Substitutions in a nanobody against 6-carboxy-5,6,7,8-tetrahydropterin synthase

The target is 6-carboxy-5,6,7,8-tetrahydropterin synthase from Phycisphaerae: MRLQRDVMPFQIASVRKFCAAHALKLYDGSMEPVHGHNWRVQVRVSADKLDAIGVVMDFHELEHLIDQLVVPWHNRHLNECPPFTTELNPTAENVAFHIGRSLKLPSGVTLLSVEVWETDENSALFEL

The starting nanobody, numbered sequentially along its chain: EVQLVESGGGLVQAGGSLRLSCVASGITVSEHDLAWYRQPPGNERDWVATIFDENTFYADSVKGRFTVSRDNAKNTLYLQMNSLEPEDTATYYCWDHDSKIWGQGTLVTVSS

Folding the sequences together gives this model.
Amino acid sequence: MRLQRDVMPFQIASVRKFCAAHALKLYDGSMEPVHGHNWRVQVRVSADKLDAIGVVMDFHELEHLIDQLVVPWHNRHLNECPPFTTELNPTAENVAFHIGRSLKLPSGVTLLSVEVWETDENSALFEL
Amino acid sequence: EVQLVESGGGLVQAGGSLRLSCVASGITVSEHDLAWYRQPPGNERDWVATIFDENTFYADSVKGRFTVSRDNAKNTLYLQMNSLEPEDTATYYCWDHDSKIWGQGTLVTVSS
Repeated sequence: MRLQRDVMPFQIASVRKFCAAHALKLYDGSMEPVHGHNWRVQVRVSADKLDAIGVVMDFHELEHLIDQLVVPWHNRHLNECPPFTTELNPTAENVAFHIGRSLKLPSGVTLLSVEVWETDENSALFEL
Repeated sequence: EVQLVESGGGLVQAGGSLRLSCVASGITVSEHDLAWYRQPPGNERDWVATIFDENTFYADSVKGRFTVSRDNAKNTLYLQMNSLEPEDTATYYCWDHDSKIWGQGTLVTVSS
């Protein structure tokens, strides 16, 4: 659980989208049929102070870092893509977790959250 | 009542082409997540291709050879199969993910 007293004063977020199919292993051990989603990913980051031009980090750099992780999934079947080529189910939670653990943010910039929507109505949130 | 009816299967020589059709009733194909599956003789049903929104997805084994598409005016899903190989021999099924309905299947036999 994150403590409120360590909240940094500046935050930014970027939203990236990709389209991918996936199939989950269900509770009975069977695989559901493969189906597609228009996935939405929001990454929120913070800093305790702004840089020389008054930003937390360049929005284009944040977009690039997210894209390095999600563009390889675009128009793919996620179960055929790392890290989901293992026994790891390609759930929205595991997508959010993988992105959050794989981002390489600049010095002075802290990851706050990764939120992933499978649909407009359903999301999973990974927080540090 | 949702119904999916496949047709266009048959016997074809290796290297040949076929186009499968899946005519839908009770749904609007442009609004649904639709797929082709195939069941080779003596084997489980395998995913082939999916069309969702404006995007298409293919199993690695058929990429570059098969194309899924739809004709909204005819409420029909298609699978264009080119460069057929004997390993493509199977009963091909249309699947609507949203209604969880399978078609009856159409048999494709690819001879060497």

All structures and effects on binding described here are computed predictions, not measurements.

The first mutant carries D33->Y in CDR1 and N55->A in CDR2, and is predicted to bind far more weakly than the starting design, our initial reference. Binder D33 lies against target H35 and hydrogen bonds to the backbone of G36, while binder N55 touches target C19 and hydrogen bonds to N75. The mutant cannot be placed reliably on the target. Tyrosine may be too bulky, and alanine has no side chain hydrogen bond to offer, but their effects cannot be separated. Neither is kept.

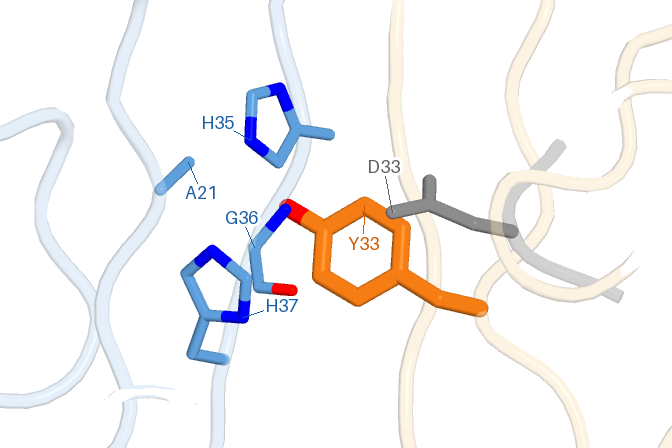
D33->Y near target A21, H35, G36 and H37, with the old side chain in gray, the new one in orange and target residues in blue. In every panel, a dashed line is a polar contact in that particular model; the discussion ignores those that don't recur across predictions.

Combining F57->T in CDR2 with W95->I in CDR3 is predicted to be severely damaging. In the reference, F57 covers target C19, A20, A21, N75 and R76, where a strand meets a loop, and W95 rests on target P33. No dependable binding mode emerges for the mutant, perhaps because removing two aromatic side chains sacrifices too much nonpolar surface. The reference stands.

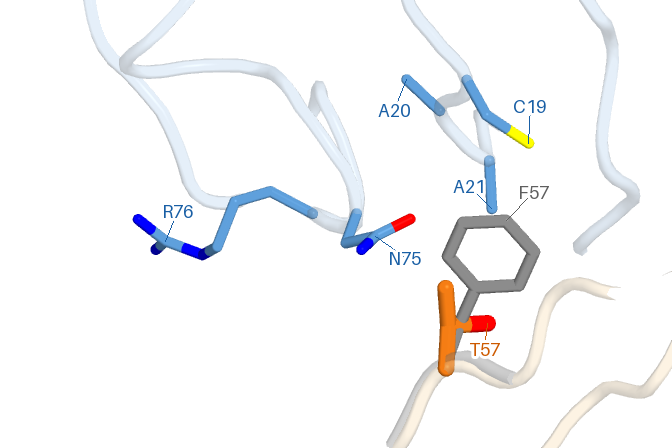
F57->T, laid onto the reference pose, beside target C19, A20, A21, N75 and R76.

D53->S in CDR2 is predicted to be tolerated, with binding about unchanged. The aspartate hydrogen bonds to target N38, whereas the shorter serine makes no lasting contact. That bond seems to be worth little, as often happens when water can satisfy both partners. D53 stays.

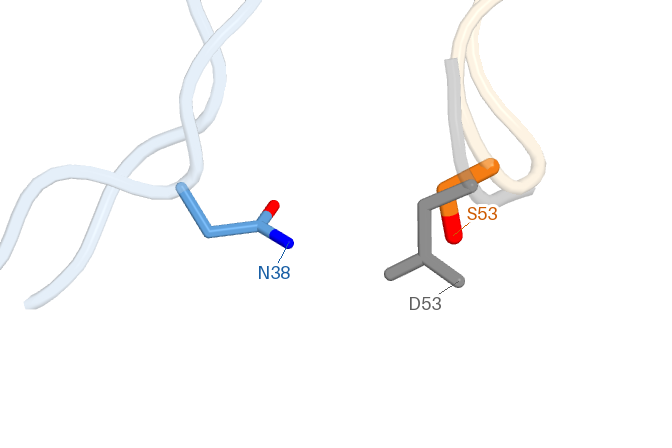
D53->S beside target N38.

With D33->Q, F52->L and F57->L together, the nanobody is predicted to bind more tightly. Q33 keeps the hydrogen bond to the target's G36 backbone and leans on G36 instead of H35. In CDR2, L52 retains target G36 and H37 but loses C19, and L57 keeps the old ring's partners except target R76. The framework adjusts too: W47 reaches target A21, D60 forms a salt bridge with target R76, and Y37 leaves target P33. Smaller side chains may let the binder settle differently, though no single substitution can be credited yet. This mutant becomes the reference.

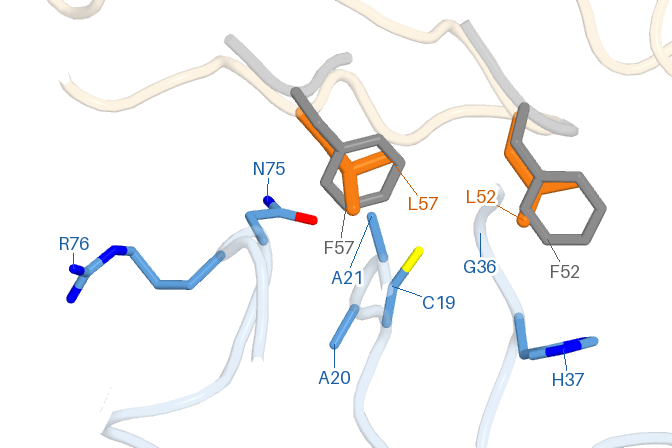
F57->L and F52->L among target C19, A20, A21, G36, H37, N75 and R76.

The substitution L52->D is predicted to be highly damaging. Leucine sits against target G36 and H37, and with aspartate there the complex has no trustworthy arrangement. A likely cause is the cost of burying a charge where a nonpolar side chain used to lie. L52 is retained.

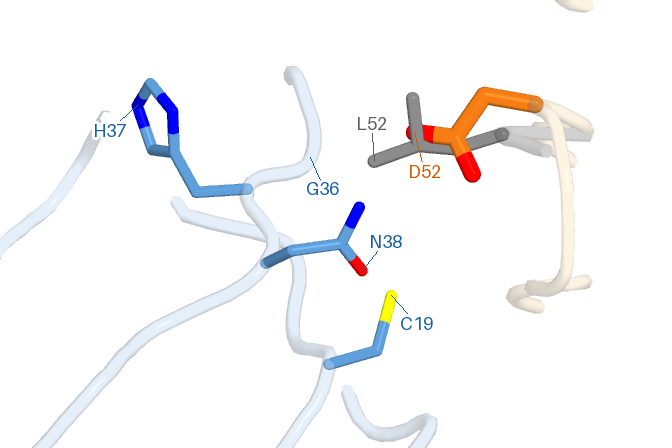
L52->D, superimposed on the reference pose, near target C19, G36, H37 and N38.

The mutant with L52->F, which restores the starting residue, is predicted to bind more tightly. The ring keeps target G36 and H37 and recovers C19, apparently spanning a surface that leucine only partly covers. A favorable group of substitutions can thus hide an unfavorable member, which a single reversion exposes. The reference now carries Q33, F52 and L57.

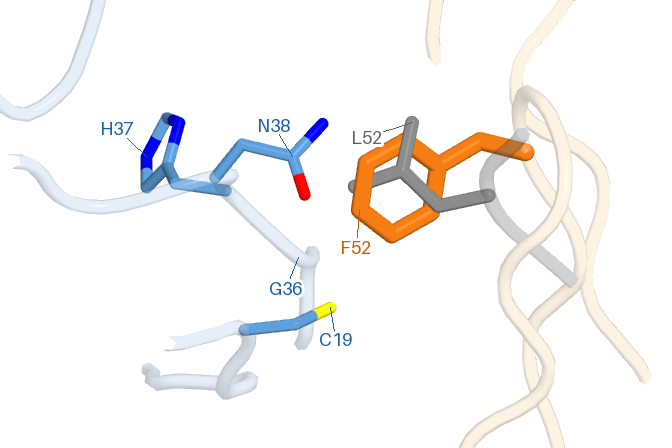
L52->F with target C19, G36, H37 and N38.

Another reversion, L57->F, is predicted to make binding far weaker. Both side chains touch target C19, A20, A21 and N75, so their own contacts do not explain the difference. Elsewhere, however, binder W47 loses target A21, and binder N55 loses the hydrogen bond it makes to target N38 in this reference. The larger ring may hold its neighbors away from the surface. L57 stays.

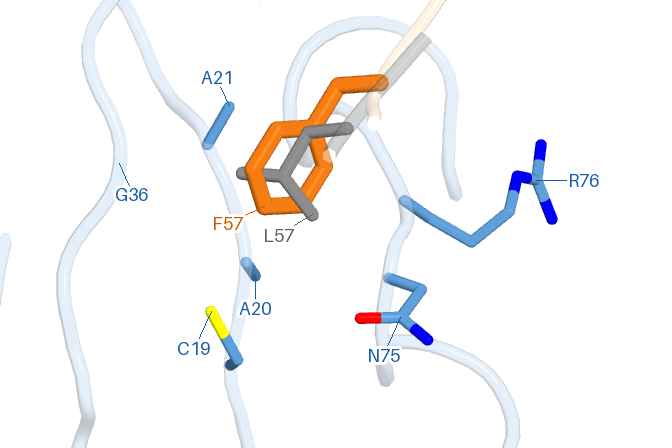
L57->F against target C19, A20, A21, G36, N75 and R76.

Q33->E paired with L57->I is predicted to be advantageous. Glutamate does what glutamine does in the reference, lying against target H35 and bonding to the G36 backbone. Isoleucine keeps target C19, A20, A21 and N75 and adds R76. Binder W47 loses target A21, so that contact appears dispensable. Isoleucine's branching may fit this patch better, but the new charge at 33 could also contribute. Both substitutions enter the reference.

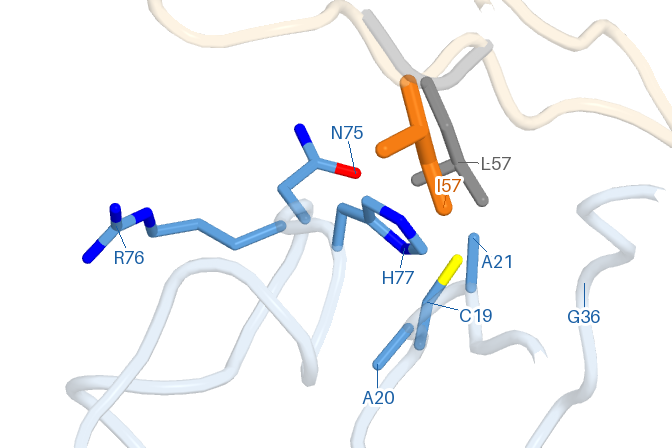
L57->I surrounded by target C19, A20, A21, N75, R76 and H77.

A mutant bearing N55->F and I57->V is predicted to bind much more weakly. F55 still touches target C19 and reaches H74, but cannot make asparagine's hydrogen bond to target N38. V57 gives up target C19 and A20 and picks up H77. Either the missing bond or this drift from strand toward loop could be responsible, and the pair is dropped.

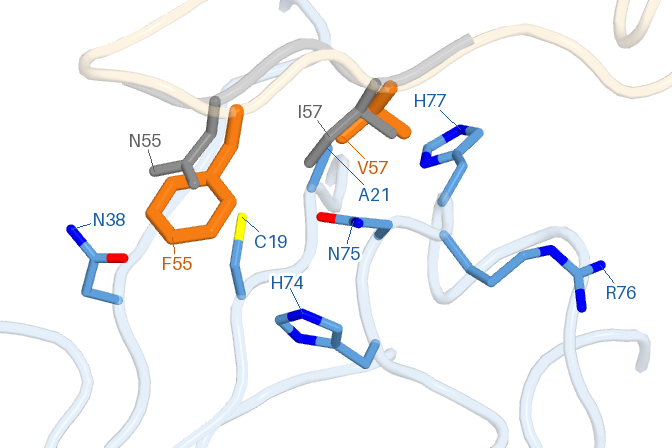
I57->V and N55->F with target C19, A21, N38, H74, N75, R76 and H77.

Together, N55->Q and W95->E are predicted to be damaging. Glutamine keeps the amide group and the contact with target C19, yet loses the bond to target N38, probably because it is one carbon longer. Glutamate only grazes target P33, where tryptophan offers the broad aromatic face that proline rings favor. Both losses may count, and the reference is unchanged.

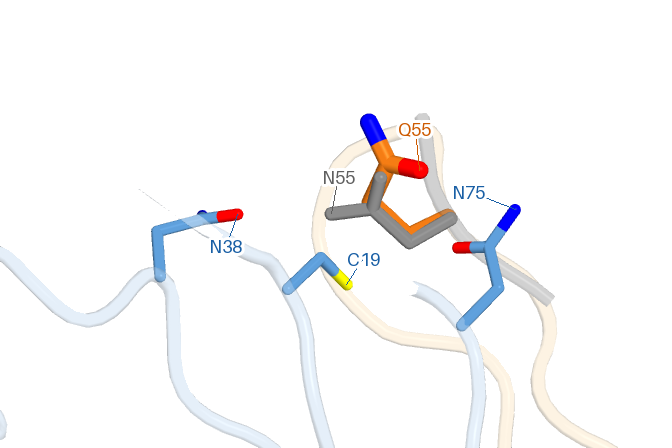
N55->Q near target C19, N38 and N75.

For D53->W, I57->V and H97->E in combination, predicted binding is far weaker. W53 trades the hydrogen bond to target N38 for a glancing touch, and V57 again leaves target C19 and A20 for H77. In CDR3, E97 lies on target H35 as histidine does, but brings a negative charge. The recurring shift at 57 is suggestive, although bulk at 53 or charge at 97 could matter as well. None is carried forward.

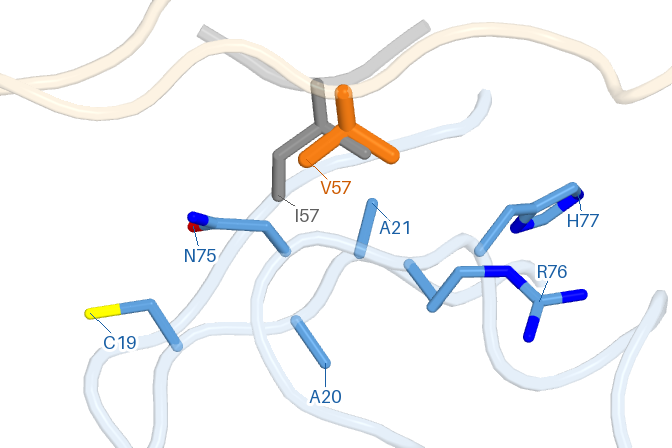
I57->V beside target C19, A20, A21, N75, R76 and H77.

The CDR2 substitutions D53->G and Y58->H are predicted to be tolerated. Glycine gives up the bond to target N38, and histidine loses tyrosine's faint contact with target E80. As with serine at 53, removing the aspartate seems to cost little. With no clear gain, the reference stays.

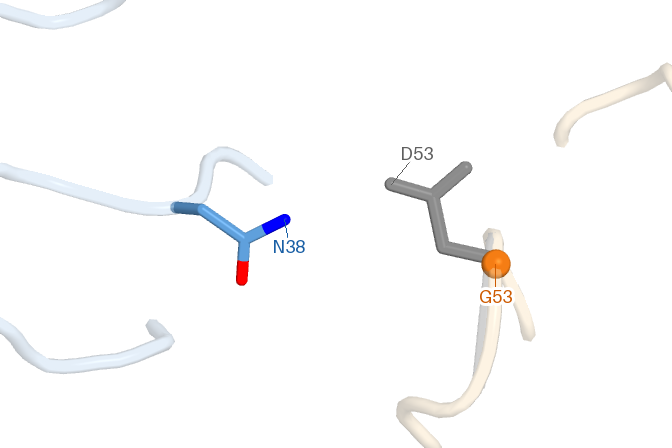
D53->G next to target N38.

Introducing F52->S with W95->A is predicted to be very damaging. These small residues remove the ring that covers target C19, G36 and H37 and the one that rests on target P33, and the mutant finds no convincing position. This fits a need for nonpolar bulk at one or both sites, and the two aromatics are kept.

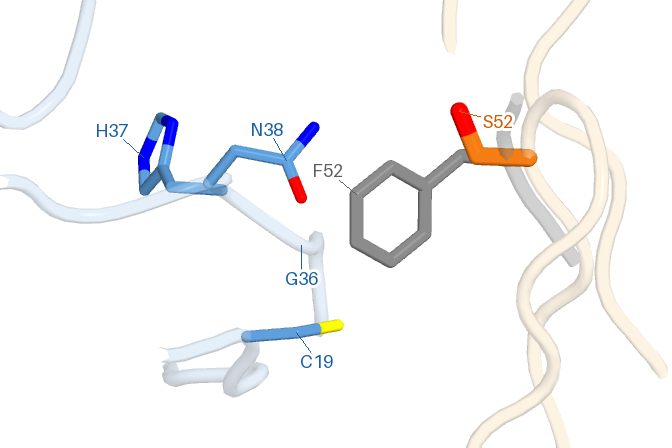
F52->S, placed on the reference pose, with target C19, G36, H37 and N38.

On its own, Y58->H is predicted to leave binding essentially unchanged. Tyrosine and histidine both merely brush target E80 here, which suggests that this side chain lies at the rim of the interface. Y58 remains.

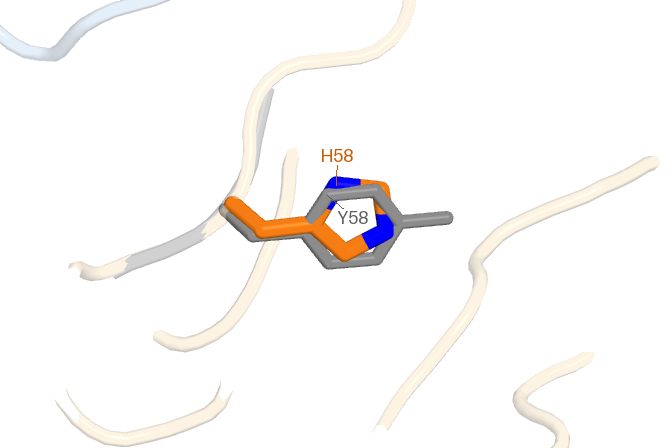
Y58->H, with no target residue near enough to be drawn.

When F52->W accompanies D53->G, the nanobody is predicted to bind more weakly. Tryptophan keeps target C19, G36 and H37 and gains a hydrogen bond to N38, while G53 loses its own. Binder I57, though, no longer reaches target C19. Since glycine at 53 is tolerated in an earlier mutant, the likelier cause is the larger ring crowding I57. Neither substitution is adopted.

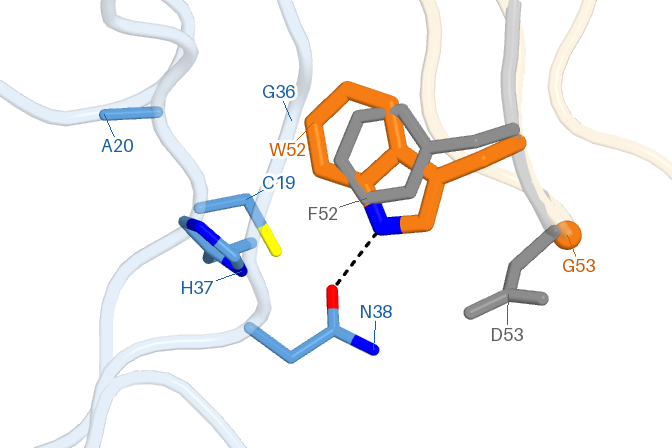
F52->W and D53->G near target C19, A20, G36, H37 and N38.

The single substitution N55->D is predicted to be damaging. Aspartate has nearly the shape of asparagine and still touches target C19, but the hydrogen bond to target N38 disappears. Its side chain cannot donate a hydrogen bond and is more costly to strip of water, so this position probably needs a neutral donor of the right length. N55 is retained.

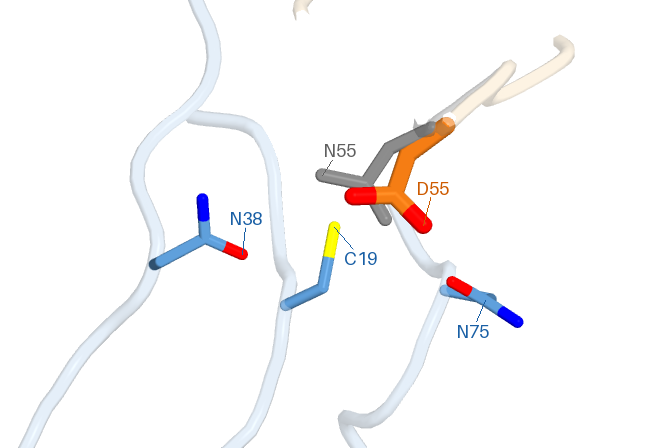
N55->D beside target C19, N38 and N75.

The CDR2 combination of T50->G, I57->V and Y58->N is predicted to bind about as tightly as the reference. G50 loses a marginal contact with target V34. This time V57 holds target C19, A20, A21 and N75, losing only R76. N58 exchanges a faint touch on target E80 for a backbone-to-backbone hydrogen bond with target N75, to which binder T56 also gains a backbone bond. Binder W47 and H97 reach target A21 and P33 respectively, while binder Y37 loses its bond to the target's V34 backbone. Gains and losses seem to cancel, so valine can serve at 57 in suitable surroundings. The reference is kept.

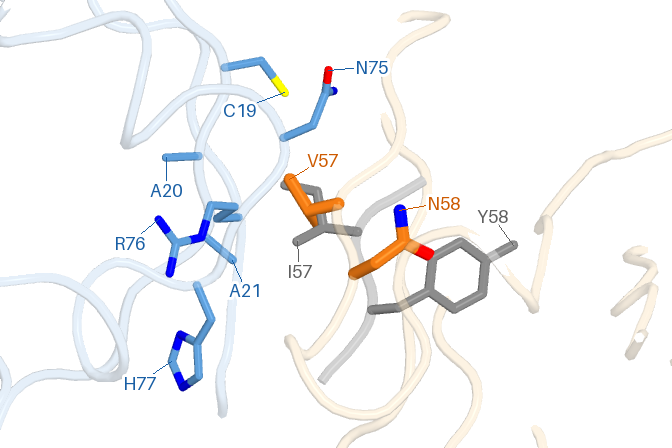
I57->V and Y58->N with target C19, A20, A21, N75, R76 and H77.

The best design overall differs from the start only by D33->E and F57->I, and is predicted to bind far more tightly than it: EVQLVESGGGLVQAGGSLRLSCVASGITVSEHELAWYRQPPGNERDWVATIFDENTIYADSVKGRFTVSRDNAKNTLYLQMNSLEPEDTATYYCWDHDSKIWGQGTLVTVSS

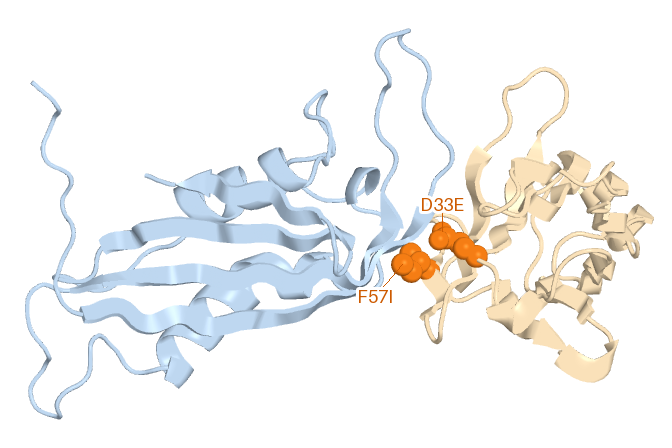
The whole final complex, with the target in pale blue, the binder in pale orange and the side chains that differ from the start as orange spheres.

Against this target, the predictions favor well-sized nonpolar side chains at binder positions 52 and 57, meeting over target C19. At 52, phenylalanine does best, spanning target C19, G36 and H37; leucine covers less, and tryptophan appears too large. At 57, isoleucine or leucine is preferred to an aromatic ring, while valine seems to depend on its neighbors. Position 55 favors asparagine, whose short neutral amide bonds to target N38. At 33, the better designs have glutamate or glutamine bonding to the target's G36 backbone, though neither substitution is tested alone.

Around this center, the favored design keeps W95 on target P33 and H97 on target H35, although their individual worth is unresolved. Its framework, never varied, adds a hydrogen bond from Y37 to target V34, W47 against target V34 and H77, and a salt bridge from D60 to target R76. Binder position 53 accepts small residues and 58 accepts histidine, without predicted gain. Above all, the predictions argue against aspartate at 52 or 55, against excess bulk at 52 or 57, and against shrinking either of those two side chains together with W95.